Interviewer: The target is a family 2 glycosyl transferase from Pseudomonadota.

Target sequence: MMSEFQIGAIVPTYRHVKALPAIVDQLVAQNCPVIIIDDGNSPELAEVIESQREPMRGVDVIRLQENGGKGGAVKQGFLAAQKAGWSHALQIDADGQHDISQLPHLIHLAKQNPEAVICGVPVYDHTIPKGRKIGREITHFWVRIETLSLEINDSMCGFRVYPVSDAVHVVRHEFIGARMDFDTEMLVQLNWRGLRVVEHPTKVIYPEENVSNFRMLWDNVRITAMHTRLAIQAPIRVPVRMMRRLMSNKYPKPN

Starting minibinder: SKEELLREVDRIYRISLRQYEKIDKEIEEFGEDGEDGELKLYRDLMGIQLTFFFAAAKFIVESLN

Designer: All structures and mutation effects here are computed predictions, not measurements.

Interviewer: The first design makes F30Y and E38N in the binder. F30 rests against target K130, G131 and I134, while E38 hydrogen-bonds to target N220. What happens?

Designer: Predicted affinity is higher, so both are kept. Y30 touches the same residues and N38 only grazes N220, so the contacts don't explain the gain.

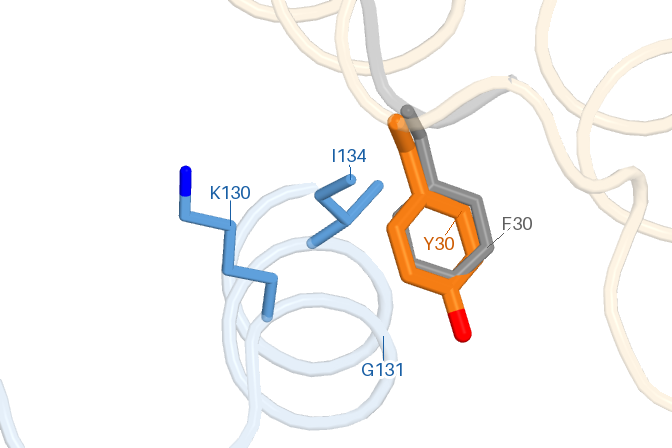
F30Y beside target K130, G131 and I134, with the old side chain gray, the new orange and target residues blue. In every panel, a dashed line is a polar contact in that particular model; the discussion ignores those that don't recur across predictions.

Interviewer: What about N38L, beside target N220, with L39V, where leucine touches target I134?

Designer: Predicted affinity is much lower, with no reliable binding position. Valine, shorter and less suited to helices, may be responsible, but so may losing the polar asparagine.

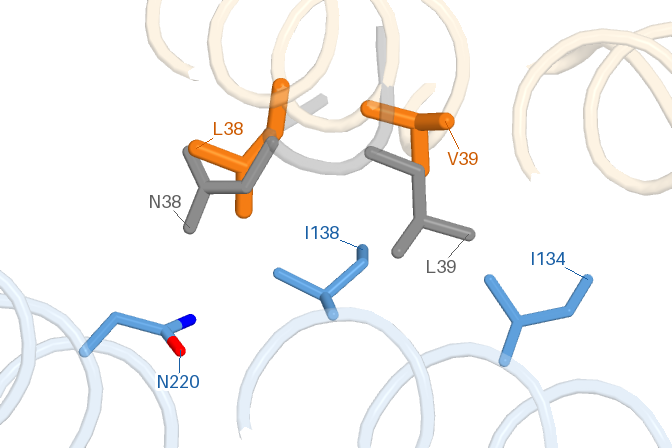
L39V and N38L near target I134, I138 and N220.

Interviewer: And Q19E with E35R? Q19 touches target F141 and hydrogen-bonds to target R144 and E137's backbone. E35, in a loop, has no steady partner.

Designer: Predicted affinity drops sharply, and the binder's placement is uncertain. A negative charge near target E137 could be unfavorable.

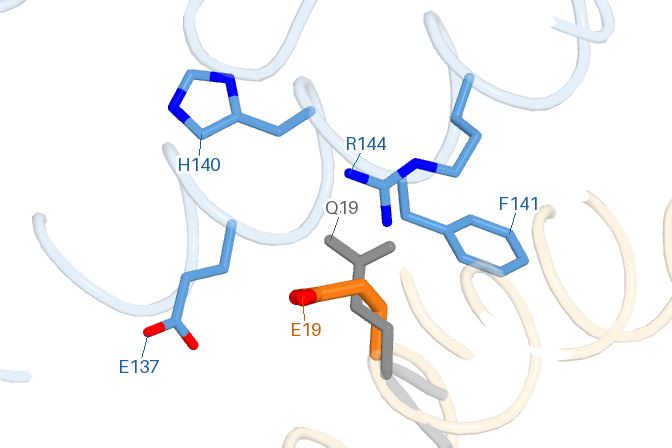
Q19E overlaid on the earlier pose, near target E137, F141 and R144.

Interviewer: L39F and F53I both change the second helix. L39 touches target I134, and F53 meets target I145 and A231.

Designer: Predicted affinity is much higher, making this the best design so far. F39 spans target G131, I134 and I138, while I53 adds target L148 and A234. Binder Q49 gains target A231, and binder F52 and A56 reach target P235. Together, the mutations may seat the helix more snugly.

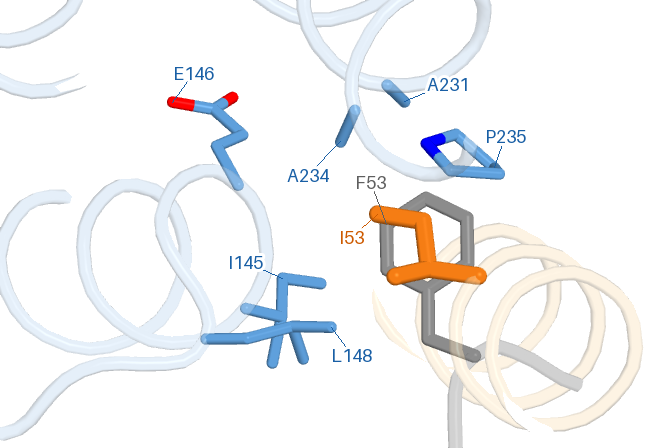
F53I among target I145, L148, A231 and A234.

Interviewer: How about Y30I and F52V? Those rings cover target K130, G131 and I134, and target P235, respectively.

Designer: The pair lowers predicted affinity. I30 retains only I134, and V52 has no lasting contact. The smaller side chains probably lack the reach.

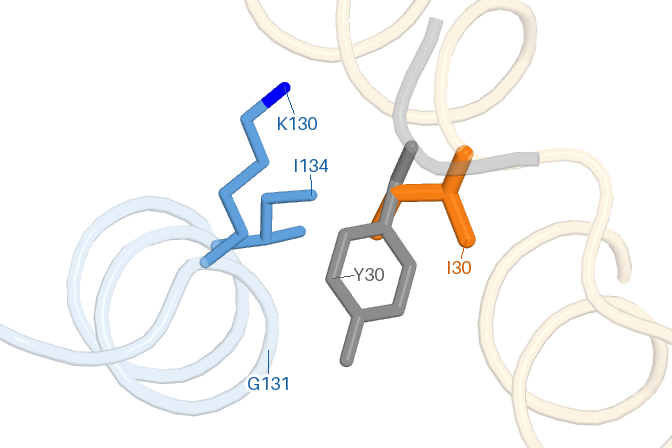
Y30I beside target K130, G131 and I134.

Interviewer: Now Q19E comes with I53Y. Q19 contacts target F141 and R144, and I53 sits among target I145, L148, A231 and A234.

Designer: Predicted affinity is far lower. E19 only brushes R144, Y53 keeps just I145, and binder Q49 and F52 lose their packing against target A231 and P235. Tyrosine may be too bulky and polar for this hydrophobic patch.

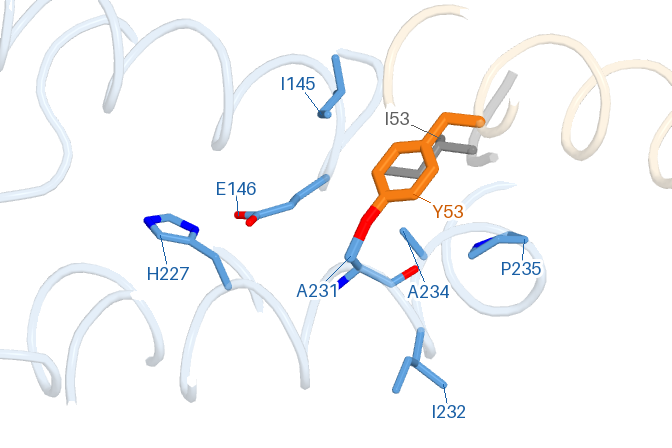
I53Y near target I145, A231 and A234.

Interviewer: What of Y30F, against target K130, G131 and I134, with I60V, where isoleucine touches target P235 and P239?

Designer: Predicted affinity is about the same, and neither is adopted. F30 preserves the ring's contacts, suggesting the hydroxyl matters little. V60 keeps only P239.

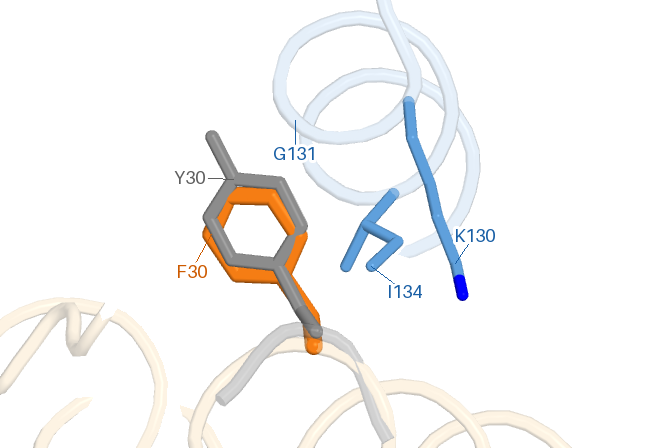
Y30F beside target K130, G131 and I134.

Interviewer: Suppose Q19E, by target F141 and R144, accompanies I53F, in the patch around target I145 and A231?

Designer: Predicted affinity falls steeply, although E19 forms a salt bridge with R144 and a hydrogen bond to target H140. F53 trades A231 for target P235, and binder Q49 and F52 again lose packing. A ring here may displace the helix. However, every design carrying Q19E fares badly, and neither mutation appears alone.

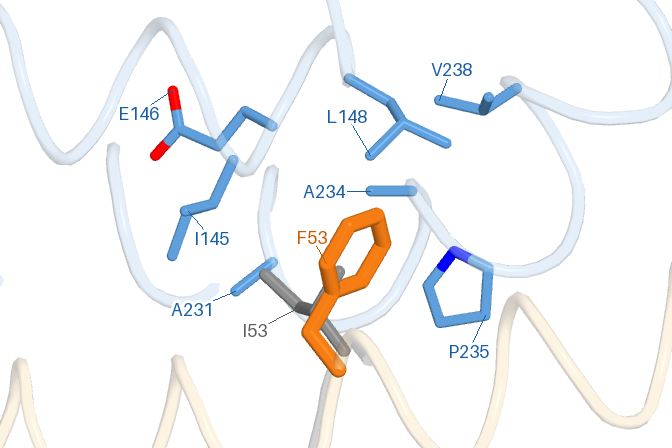
I53F among target I145, L148, A234 and P235.

Interviewer: Next come Y20M and M46F. Y20 leans on target F141, and M46 lies against target I138, F141 and W142.

Designer: This gives far lower predicted affinity and no dependable pose. A rigid ring may not fit where flexible methionine does, though losing the tyrosine could also matter.

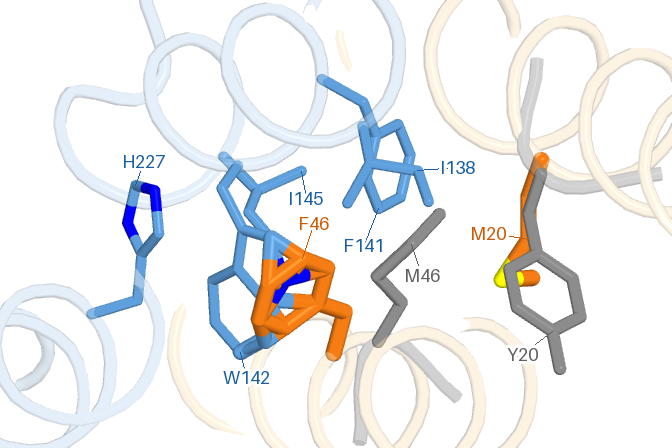
M46F and Y20M near target I138, F141 and W142.

Interviewer: And S16P with A57G? S16 lightly touches target F141, R144 and I145, and A57 grazes target L148.

Designer: Predicted affinity is much lower. P16 presses against F141 and I145, but G57 has no stable contact and binder I60 loses target P239. Proline and glycine both tend to destabilize helices, a plausible cause.

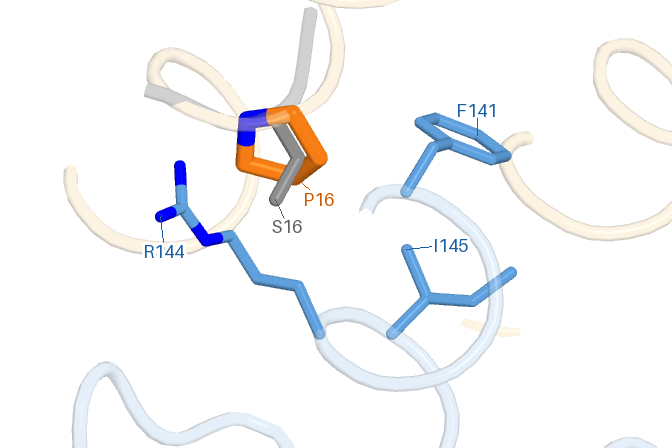
S16P beside target F141, R144 and I145.

Interviewer: L5M and I12M alter the first helix, where L5 touches target M242 and I12 touches target L148.

Designer: Predicted affinity rises, and both carry forward. M5 adds target P239, M243 and L246, while M12 adds target R144, S149 and L150. Binder E8, V9 and A57 also gain contacts, though I53 loses target L148. Methionine's length and flexibility probably let it follow these largely hydrophobic surfaces.

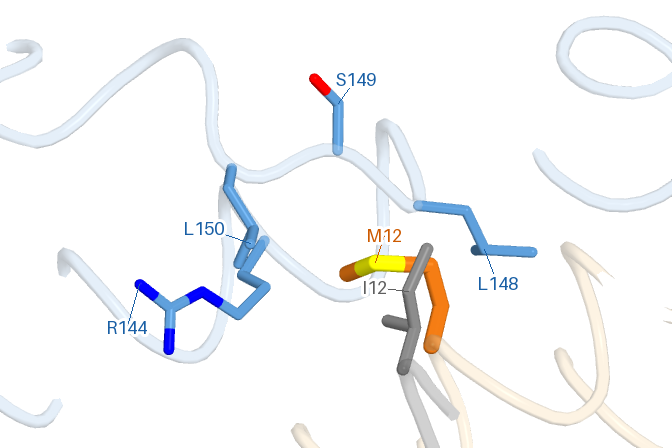
I12M beside target R144, L148, S149 and L150.

Interviewer: What about R11Y and Y42T? R11 skims target L150, while Y42 touches target I138 and W142 and hydrogen-bonds to target N220.

Designer: Predicted affinity hardly changes, so the best design so far stands. Y11 still skims L150. T42 keeps I138 and W142 without the hydrogen bond, which may be dispensable.

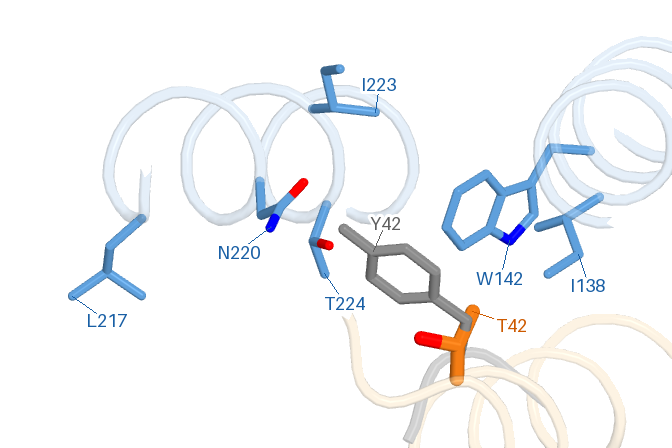
Y42T near target I138, W142 and N220.

Interviewer: Then M12L and N38E? M12 spans target R144 and L148 through L150, and N38 just reaches target N220.

Designer: Predicted affinity is lower, despite E38 restoring the hydrogen bond to N220. L12 loses R144 and S149, and binder M5 loses target P239, M243 and L246. Reduced packing along the first helix may be the cost.

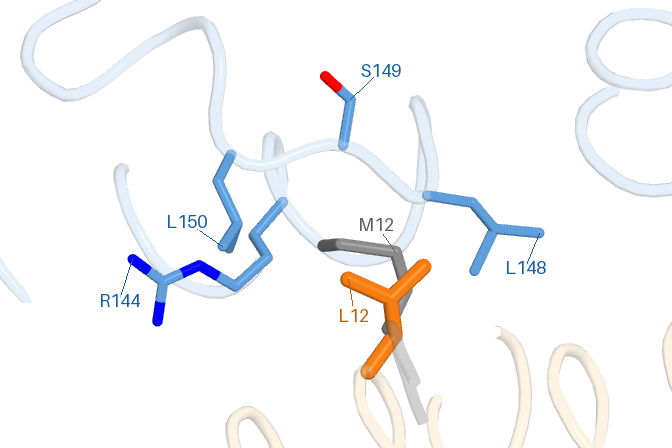
M12L beside target R144, L148, S149 and L150.

Interviewer: How do I15Y and L45R fare? I15 rests on target L150, and L45 brushes target T224.

Designer: There is a large drop in predicted affinity, and no trustworthy pose. Extra bulk at 15 or a charge near hydrophobic surface at 45 could be responsible.

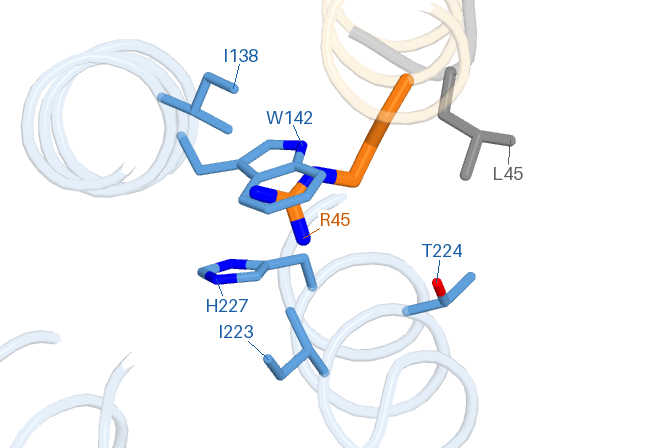
L45R overlaid on the earlier pose, near target W142, T224 and H227.

Interviewer: And V9F with E35S? V9 touches target L148, while E35 has no consistent contact.

Designer: Predicted affinity is essentially unchanged, and neither is kept. S35 remains unengaged. F9 adds target M242, but binder M5 loses target M243 and L246, and binder L64 also loses M243, so the effects may cancel.

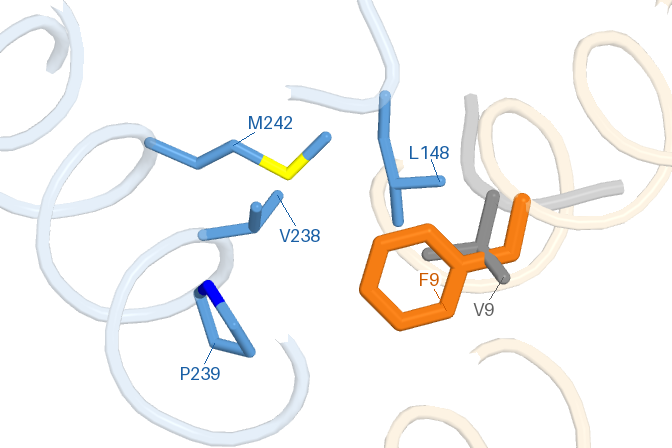
V9F near target L148 and M242.

Interviewer: What about M46W and L64I? M46 nestles against target I138, F141 and W142, and L64, in the binder's tail, touches target M243.

Designer: Predicted affinity is far lower, and the binder cannot be placed confidently. As with M46F, crowding at 46 is plausible, but neither design isolates it.

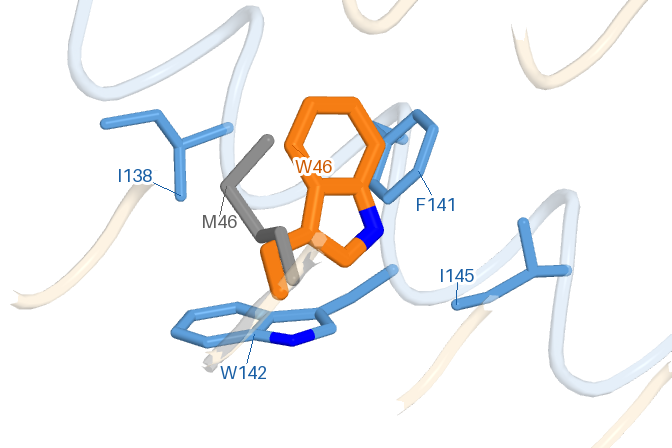
M46W overlaid on the earlier pose, near target I138, F141 and W142.

Interviewer: Which design is best overall?

Designer: The one carrying L5M, I12M, F30Y, E38N, L39F and F53I. Its interface is confidently modelled, and its predicted affinity is much higher than the starting design's.

Final sequence: SKEEMLREVDRMYRISLRQYEKIDKEIEEYGEDGEDGNFKLYRDLMGIQLTFIFAAAKFIVESLN

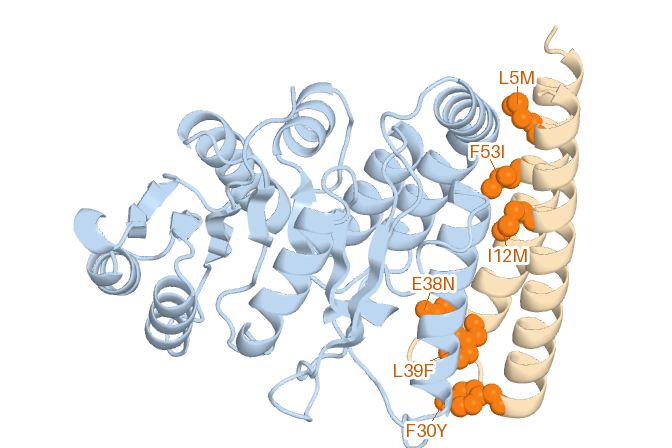
The final complex, with the target pale blue, the binder pale orange and mutated side chains as orange spheres.

Interviewer: What does this target want from a binder?

Designer: The predictions favor broad hydrophobic contact from both helices, although paired mutations leave individual credit uncertain. On the binder, that means aromatic rings at 30 and 39 by target G131 and I134, and at 52 over target P235. It also means isoleucine at 53 against target I145 and A231, and flexible methionines at 5, 12 and 46, facing target M242, the L148 loop and W142, respectively. Glutamine at 19 and tyrosine at 20 stay against target F141.

The predictions disfavor designs with rings at binder 46 or 53, glutamate at 19, valine at 39, I15Y together with L45R, or proline and glycine within the helices. An added hydrogen bond or salt bridge does not appear to make up for lost packing.